# How an antibody meets a small, charged protein domain: a round-by-round study

The target was a DUF7344 domain-containing protein from Haladaptatus; the sequence below may be only one domain of it.

Target sequence: MSSDSTDLPRTGTNSIGSDDLDTLMELLADHRRRYALYYLRKQESEVEIDELASRIAEWDSDDRERILTELRHKHLPKMEEVGIIERDGDEVRREDTNDPIDRYLDIAGEVEKLP

The binder was an antibody Fv, made of a heavy chain (prefix H:) and a light chain (prefix L:). Residues are numbered sequentially along each chain.

Starting heavy and light chains: VH: EVKLEESGGGLVQPGGSMKLSCAASGFTLSSYGMDWVRQSPEKGLEWVAEILSSKYSYAIHYAESVKGRFTVSRDDSKSSVYLQMNSLRAEDTGIYYCSGRESRYWGQGTLVTVSA VL: QVVLTQSPGIMSASPGEKVTITCSASSSGLAVYWFQQKPGTSPKLWIYSTDSLESGVPARFRGSGSGTSYSLTISRMEAEDAATYYCQQIDVNTITFGGGTKLEIK

In silico complex, binder last:
Amino acid sequence: MSSDSTDLPRTGTNSIGSDDLDTLMELLADHRRRYALYYLRKQESEVEIDELASRIAEWDSDDRERILTELRHKHLPKMEEVGIIERDGDEVRREDTNDPIDRYLDIAGEVEKLP
Amino acid sequence: EVKLEESGGGLVQPGGSMKLSCAASGFTLSSYGMDWVRQSPEKGLEWVAEILSSKYSYAIHYAESVKGRFTVSRDDSKSSVYLQMNSLRAEDTGIYYCSGRESRYWGQGTLVTVSA
Amino acid sequence: QVVLTQSPGIMSASPGEKVTITCSASSSGLAVYWFQQKPGTSPKLWIYSTDSLESGVPARFRGSGSGTSYSLTISRMEAEDAATYYCQQIDVNTITFGGGTKLEIK
């Protein structure tokens, strides 16, 4: 049952409800989850989690192995539960959602001066 | 349906050796890291070892209590993970589980008894 | 070398009581999980990433904490919640379990 994000919002094509926005904002409140999304949204295919950790480490001054461990056991499980990514083993891709997440990421990326 | 099934447990004398197997079905084992976790009444759950997927070059890590004595391995073509246990001690007695996908999949466990 | 100390080791609660189980780590790690185990069965992932409930876990459960201090709370004890609960800390290349808390129904 872990992959059954059965609650596609009926209004999710162009807008989301207050509870769904709260969930999105809580997800975006962690810089490593934002960094993951900055990278993933530019990819056309699945990305190895090891590669994702390396890319985040280019933007984060912490140790790559710590970033990898945190991604595997903290961030990606939370992001998958919300439905913003899909994992297939040790590969991950951005899930096609109707959320306005890219607008928030554009603003956050501009403020953080990231690509 | 996902299944993990451990086998190979039994009675062994101190200093002896034993090899455990974990057979996976219902998911693509090669895509995931796997762990061995043991349980005894006195210590509860205790992590033993992990072996990651080929995407991490099959990286392997052990608990200090078993390092040098235990070897974990995998054969993705047989959907199996193994734990070779050497120089066994009484304190290695317990139920041994294999576990995967961030501890979401668990087998039923196999009992290892190390006794004189 | 990390030690996870769960408190209490054993406790009883009446139906409807609030239950709090704590997990204290000797040093910080990168993720904390909780497991439920009933006699004769394998452990079940119950709470992951500190406060996220695994699928099928009743909403009366909550996880919380940061750094070295974590807790599992049941807002209203039910008979089916009687089990042993383990916390787990994940760090680079090492995983550590707490000693467990046996929760009984009165």

The site lay mostly on target helices, with an adjoining strand and loop region. It was rich in charge. The helices offered basic Arg66, Arg72, Lys74 and Lys78 beside acidic Glu65 and Glu80, with His73 among them. The strands added Arg87, Asp88 and Glu91, and the loops Gly89 and Asp90.

In the starting model, the light chain covered the helices. L:Leu30, L:Ala31, L:Tyr33, L:Ile90 and L:Val92 made close contacts there, while L:Asp51 and L:Asp91 formed salt bridges with the target's Lys78 and Arg66. The heavy chain reached the strands and loops, where H:Tyr32 lay against Gly89 and H:Glu102 paired with Arg87.

Structures and rankings alike were computed, not measured, so whether any of these designs really binds is unknown. Each round altered the best design so far, called the reference, and was compared with it.

## Round 1: H:L52Y

H:Leu52, in CDR-H2, rested against the target's Arg72. The change put a larger, aromatic side chain with a polar hydroxyl in its place.

The variant ranked lower, and the starting design remained the reference. H:Tyr52 made only marginal contact with Arg72, although L:Tyr48 gained contact with Lys78. Tyrosine's extra bulk was probably a poorer fit here than leucine.

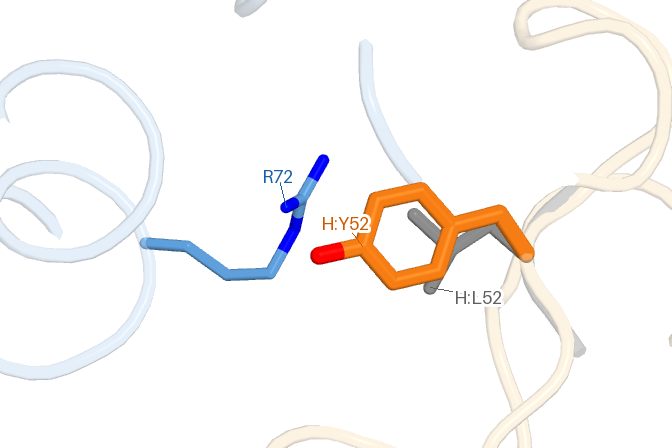
Close-up of H:L52Y with the target's Arg72; the old side chain is gray, the new one orange and the target residue blue. These views use one predicted model apiece and draw its polar contacts as dashes; only those that persist from model to model count as bonds in the text.

## Round 2: H:Y58S

H:Tyr58, also in CDR-H2, had no steady contact with the target. The change swapped a large aromatic side chain for a small polar one.

Predicted binding was stronger, and H:Ser58 was carried into the new reference. The serine touched the target no more than the tyrosine had. H:Arg101 and H:Arg104 no longer sat close to the like-charged Arg87, but the same had happened in round 1 without benefit. The contacts therefore do not explain this gain.

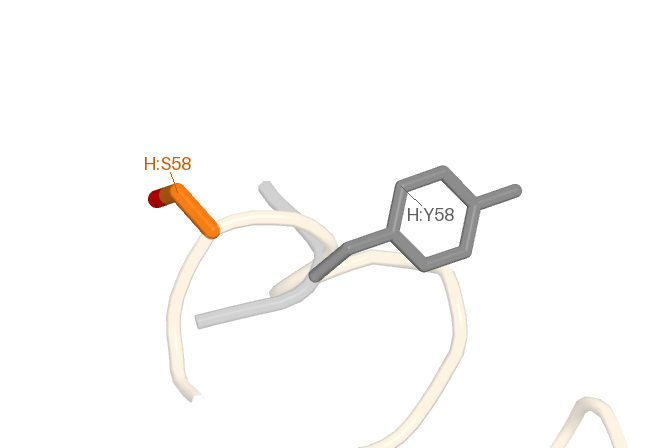
Close-up of H:Y58S, with no target residue near enough to be drawn.

## Round 3: L:V92A

L:Val92, in CDR-L3, lay against the target's Glu65 and Arg66. Alanine kept the nonpolar character but removed much of the side chain.

Predicted affinity decreased, so the reference stood. L:Ala92 still touched Arg66, and its backbone hydrogen-bonded to Thr69, but contact with Glu65 was gone. New hydrogen bonds from L:Tyr33 to His73 and from L:Ser52 to Glu81 did not make up the difference. The likely cause was the lost side-chain volume.

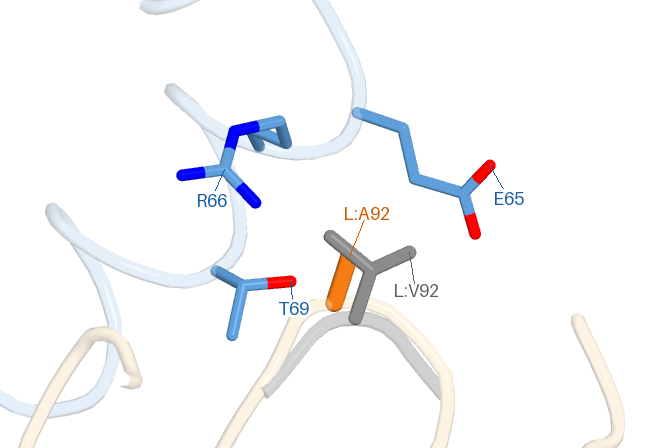
Close-up of L:V92A with the target's Glu65, Arg66 and Thr69.

## Round 4: H:L52S and L:S49P

Two changes came together. In the reference, H:Leu52 only grazed the target's Arg72. L:Ser49, in CDR-L2, was busier: its side chain hydrogen-bonded to the backbone of His73 and Lys74, its own backbone hydrogen-bonded to Lys78, and it lay close to both lysines.

The pair ranked lower and was not kept. H:Ser52 had no steady contact, while L:Pro49 still touched Lys74 and Lys78 but made none of the former hydrogen bonds. Proline has no side-chain hydroxyl and no backbone NH, which may have contributed, though the two changes cannot be separated.

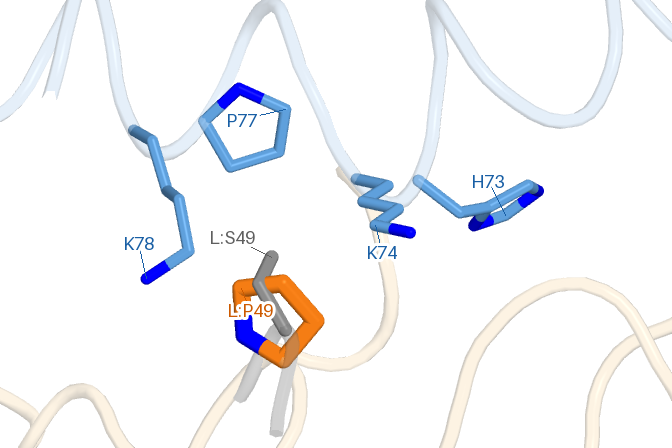
Close-up of L:S49P with the target's His73, Lys74, Pro77 and Lys78.

## Round 5: L:V92T

This round returned to L:Val92 and its contacts with the target's Glu65 and Arg66. Threonine is close to valine in size and shape but carries a hydroxyl group.

Predicted binding was about the same, and the reference was left as it was. L:Thr92 stayed against Glu65 but lost Arg66. Elsewhere, H:Glu50 gained a salt bridge with Arg72 while H:Lys55 lost one with Glu48. Similar size probably explains why threonine was tolerated.

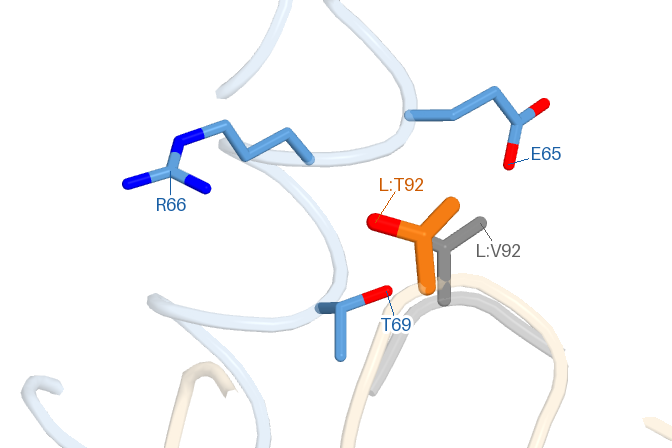
Close-up of L:V92T with the target's Glu65, Arg66 and Thr69.

## Round 6: L:L30W

L:Leu30, in CDR-L1, sat against the target's Arg66, Thr69 and Glu70. Tryptophan offered a much larger aromatic surface.

The variant ranked far lower and was set aside. The model gave no reliable placement for L:Trp30, so its contacts cannot be read. Its bulk may have been too great for a spot that leucine already filled.

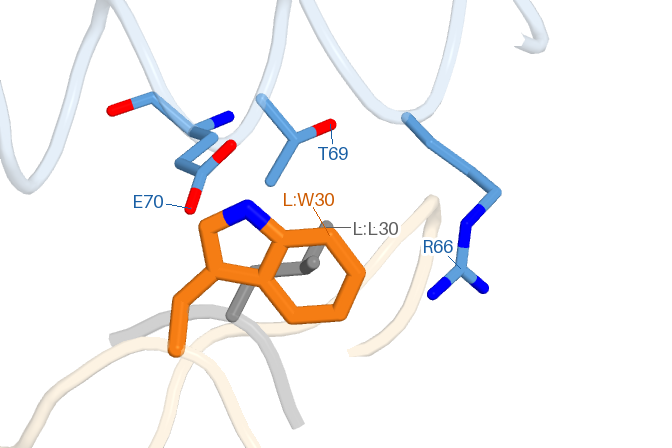
Close-up of L:L30W with the target's Arg66, Thr69 and Glu70.

## Round 7: H:Y32M

H:Tyr32, in CDR-H1, lay against the target's Gly89. Methionine replaced its aromatic ring with a flexible, nonpolar chain.

Predicted binding was weaker, and H:Tyr32 stayed in the reference. H:Met32 held no steady contact with the target. A backbone hydrogen bond between H:Ser31 and Asp90 appeared, as did a salt bridge from H:Glu102 to Arg72, yet neither rescued the ranking. Loss of the flat aromatic ring beside glycine is a plausible reason.

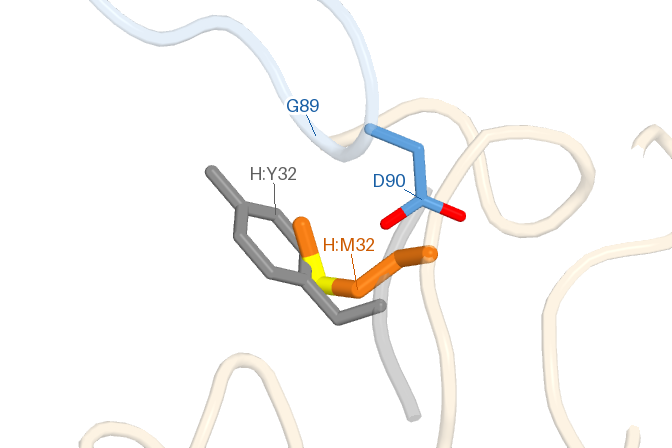
Close-up of H:Y32M with the target's Gly89 and Asp90.

## Round 8: H:E102I and L:A31N

H:Glu102, in CDR-H3, formed a salt bridge with the target's Arg87, and L:Ala31, in CDR-L1, touched His73. The changes gave the first position a nonpolar side chain and the second a larger, polar one.

Together they ranked lower, leaving the reference in place. H:Ile102 moved to contact Pro77, and L:Asn31 touched both His73 and Lys74. Isoleucine cannot replace a salt bridge, which may have counted against the pair, but the share owed to each change is unknown.

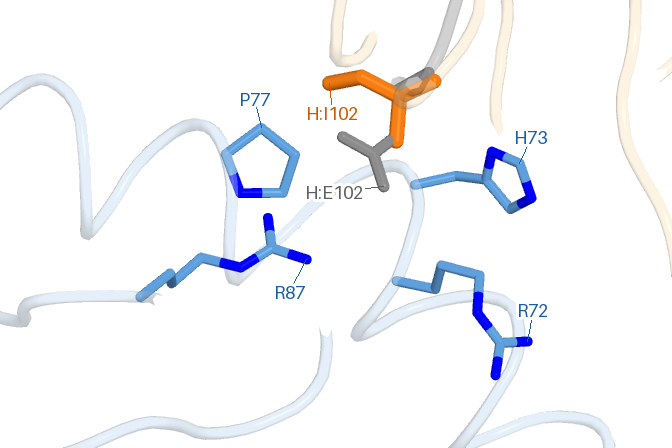
Close-up of H:E102I with the target's Arg72, His73, Pro77 and Arg87.

## Round 9: L:L30G and L:Y33W

L:Leu30 contacted the target's Arg66, Thr69 and Glu70. L:Tyr33 lay against His73 and hydrogen-bonded to its backbone. Glycine removed the first side chain, and tryptophan enlarged the second.

The double variant fell below the reference in predicted affinity and was dropped. L:Gly30 had no steady contact; L:Trp33 kept its place against His73 without the hydrogen bond. H:Glu102 gained contacts with Arg72 and His73, but L:Ala31 lost its own with His73. The missing leucine side chain is one likely factor, though not one this pair can isolate.

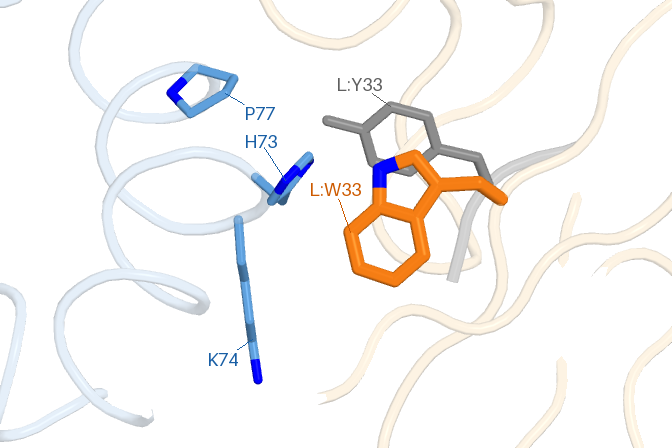
Close-up of L:Y33W with the target's His73, Lys74 and Pro77.

## Round 10: H:S53N and H:E102K

H:Ser53, in CDR-H2, hydrogen-bonded to the target's Asp90, while H:Glu102 paired with Arg87. Asparagine kept the first position polar; lysine reversed the charge at the second.

Predicted binding was far weaker, and neither change was carried forward. Neither new side chain could be placed reliably. Lysine would be expected to repel Arg87 where glutamate had attracted it, a likely but unisolated cause.

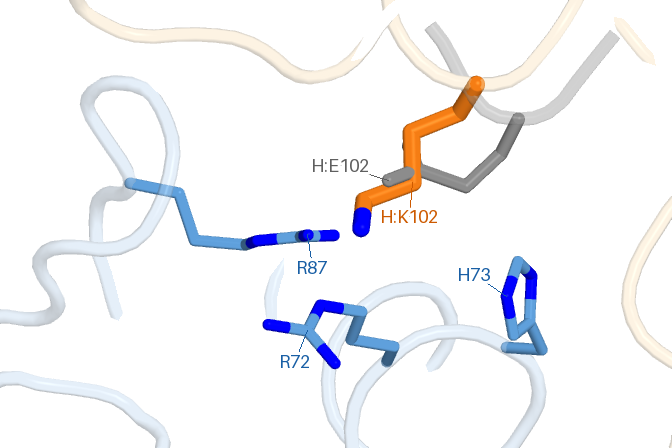
Close-up of H:E102K with the target's Arg72, His73 and Arg87.

## Round 11: H:Y32I and L:Y33W

H:Tyr32 again started against the target's Gly89, and L:Tyr33 against His73 with its backbone hydrogen bond. One change removed an aromatic ring; the other enlarged one.

The pair ranked far lower, and both tyrosines stayed. H:Ile32 still touched Gly89 and L:Trp33 still touched His73, but L:Tyr33's hydrogen bond was gone. L:Leu30, L:Ala31 and L:Ser49 also lost contacts on the helices. The wider tryptophan may have disturbed its neighbors, though the blame cannot be divided.

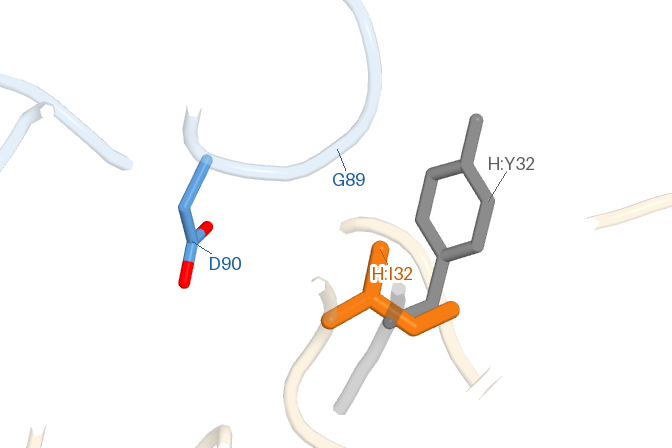
Close-up of H:Y32I with the target's Gly89 and Asp90.

## Round 12: H:S53N and H:Y56S

H:Ser53 hydrogen-bonded to the target's Asp90. H:Tyr56, also in CDR-H2, covered Ile49, Asp50 and Asp90 and hydrogen-bonded to the backbone of Asp50. The changes lengthened one polar side chain and cut the other down.

The pair ranked higher, and both changes entered the new reference. H:Asn53 lay against Asp90, while H:Ser56 only brushed Glu48, Asp50 and Asp90. H:Lys55 also lost its salt bridge with Glu48. With fewer contacts overall, the model's interface does not explain the gain, nor show which change mattered.

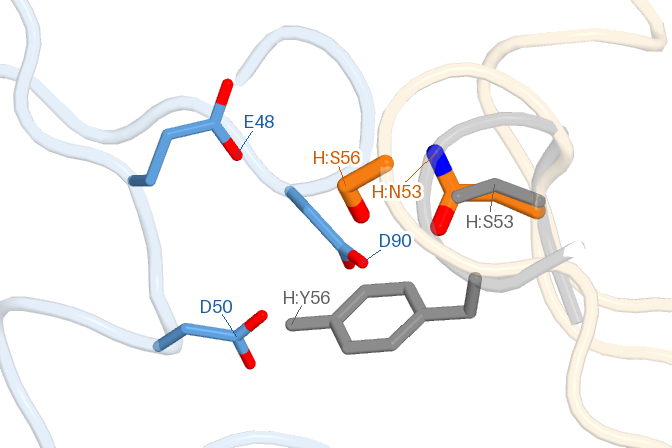
Close-up of H:S53N and H:Y56S with the target's Glu48, Asp50 and Asp90, the old binder laid onto the new pose.

## Round 13: H:E102D

H:Glu102 held its salt bridge with the target's Arg87. Aspartate kept the negative charge on a shorter side chain.

Predicted affinity was essentially unchanged, and the reference kept its glutamate. H:Asp102 still paired with Arg87, though it also came near the like-charged Glu80. Preserving the negative charge probably explains the tolerance.

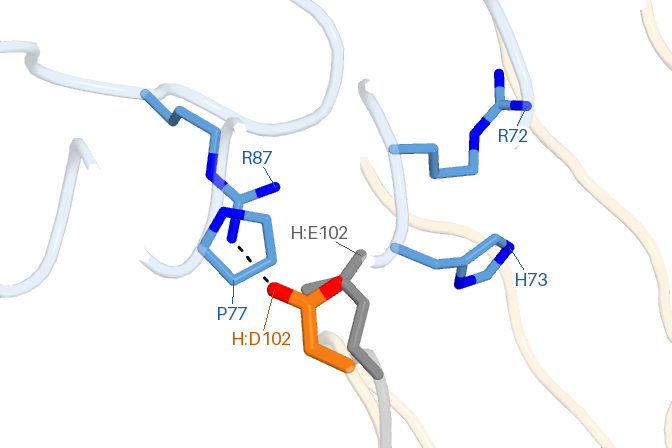
Close-up of H:E102D with the target's Arg72, His73, Pro77 and Arg87.

## Round 14: L:I90Q

L:Ile90, in CDR-L3, rested against the target's His73. Glutamine replaced a nonpolar side chain with a polar one.

The variant ranked lower and was not adopted. L:Gln90 kept the contact and even added a hydrogen bond to His73. The loss of nonpolar character may have cost more than that bond returned.

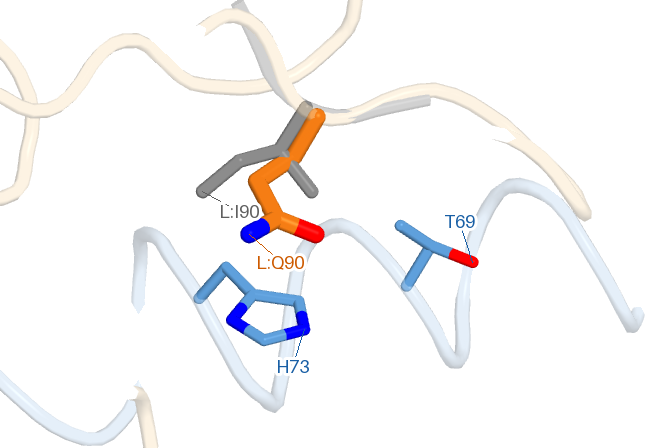
Close-up of L:I90Q with the target's Thr69 and His73.

## Round 15: H:T28K

H:Thr28, in CDR-H1, had no steady contact with the target. Lysine introduced a long, positively charged side chain.

Predicted binding was about equal, so the reference did not change. H:Lys28 made only slight contact with Asp88, while H:Lys55 regained a salt bridge with Glu48. Opposite charge at so loose a contact probably added little.

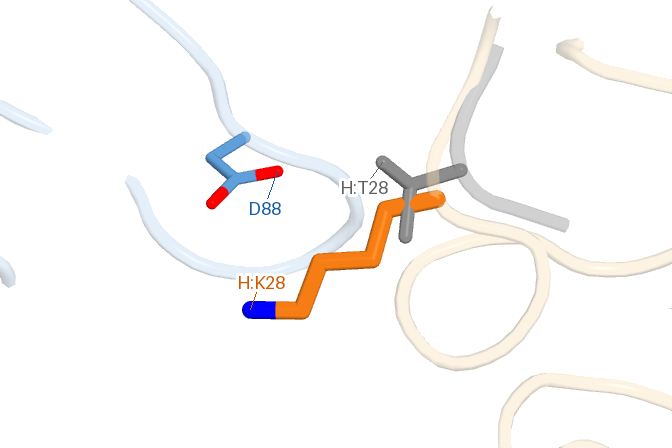
Close-up of H:T28K with the target's Asp88.

## The final design

The best design overall was the round 12 reference, carrying H:Y58S, H:S53N and H:Y56S. It ranked far higher than the start, and its predicted interface was modelled with moderate confidence.

Final heavy and light chains: VH: EVKLEESGGGLVQPGGSMKLSCAASGFTLSSYGMDWVRQSPEKGLEWVAEILNSKSSSAIHYAESVKGRFTVSRDDSKSSVYLQMNSLRAEDTGIYYCSGRESRYWGQGTLVTVSA VL: QVVLTQSPGIMSASPGEKVTITCSASSSGLAVYWFQQKPGTSPKLWIYSTDSLESGVPARFRGSGSGTSYSLTISRMEAEDAATYYCQQIDVNTITFGGGTKLEIK

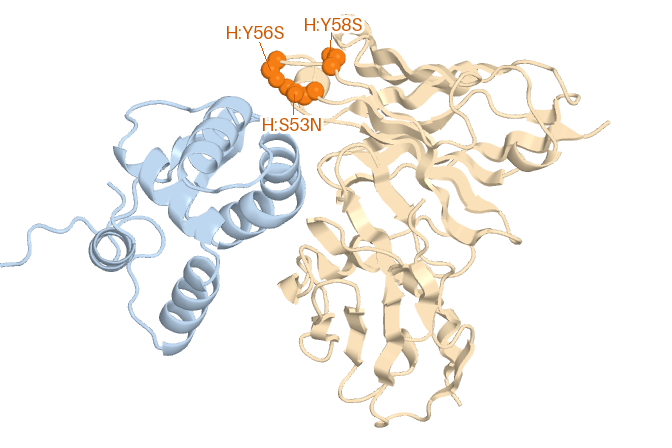
The whole final complex, with the target pale blue, the binder pale orange and the side chains that differ from the start shown as orange spheres.

## What this target wants from a binder

On the helices, the predictions favored a mid-sized nonpolar side chain at L:30: tryptophan ranked far lower, and glycine did poorly within a pair. L:92 favored the size of valine or threonine over alanine, and L:90 favored isoleucine over glutamine. L:Tyr33 is best kept, since both pairs containing tryptophan there lost ground, though neither isolated it. L:Ser49 and L:Ala31 also deserve caution, as their replacements were tested only in losing pairs.

Toward the strands and loops, H:32 favored tyrosine. H:102 favored a negative charge facing the target's Arg87: aspartate matched glutamate, while isoleucine and lysine appeared only in pairs that ranked lower. H:52 favored leucine over tyrosine, with serine less certain.

Elsewhere in CDR-H2, smaller could be better. Serine at H:58 helped alone, and asparagine at H:53 with serine at H:56 helped as a pair, for reasons the contacts do not reveal. The predictions advise against oversized side chains at L:30, lost volume at L:92 and, more tentatively, positive charge at H:102. They also warn that an added contact, even a hydrogen bond, does not guarantee a better ranking.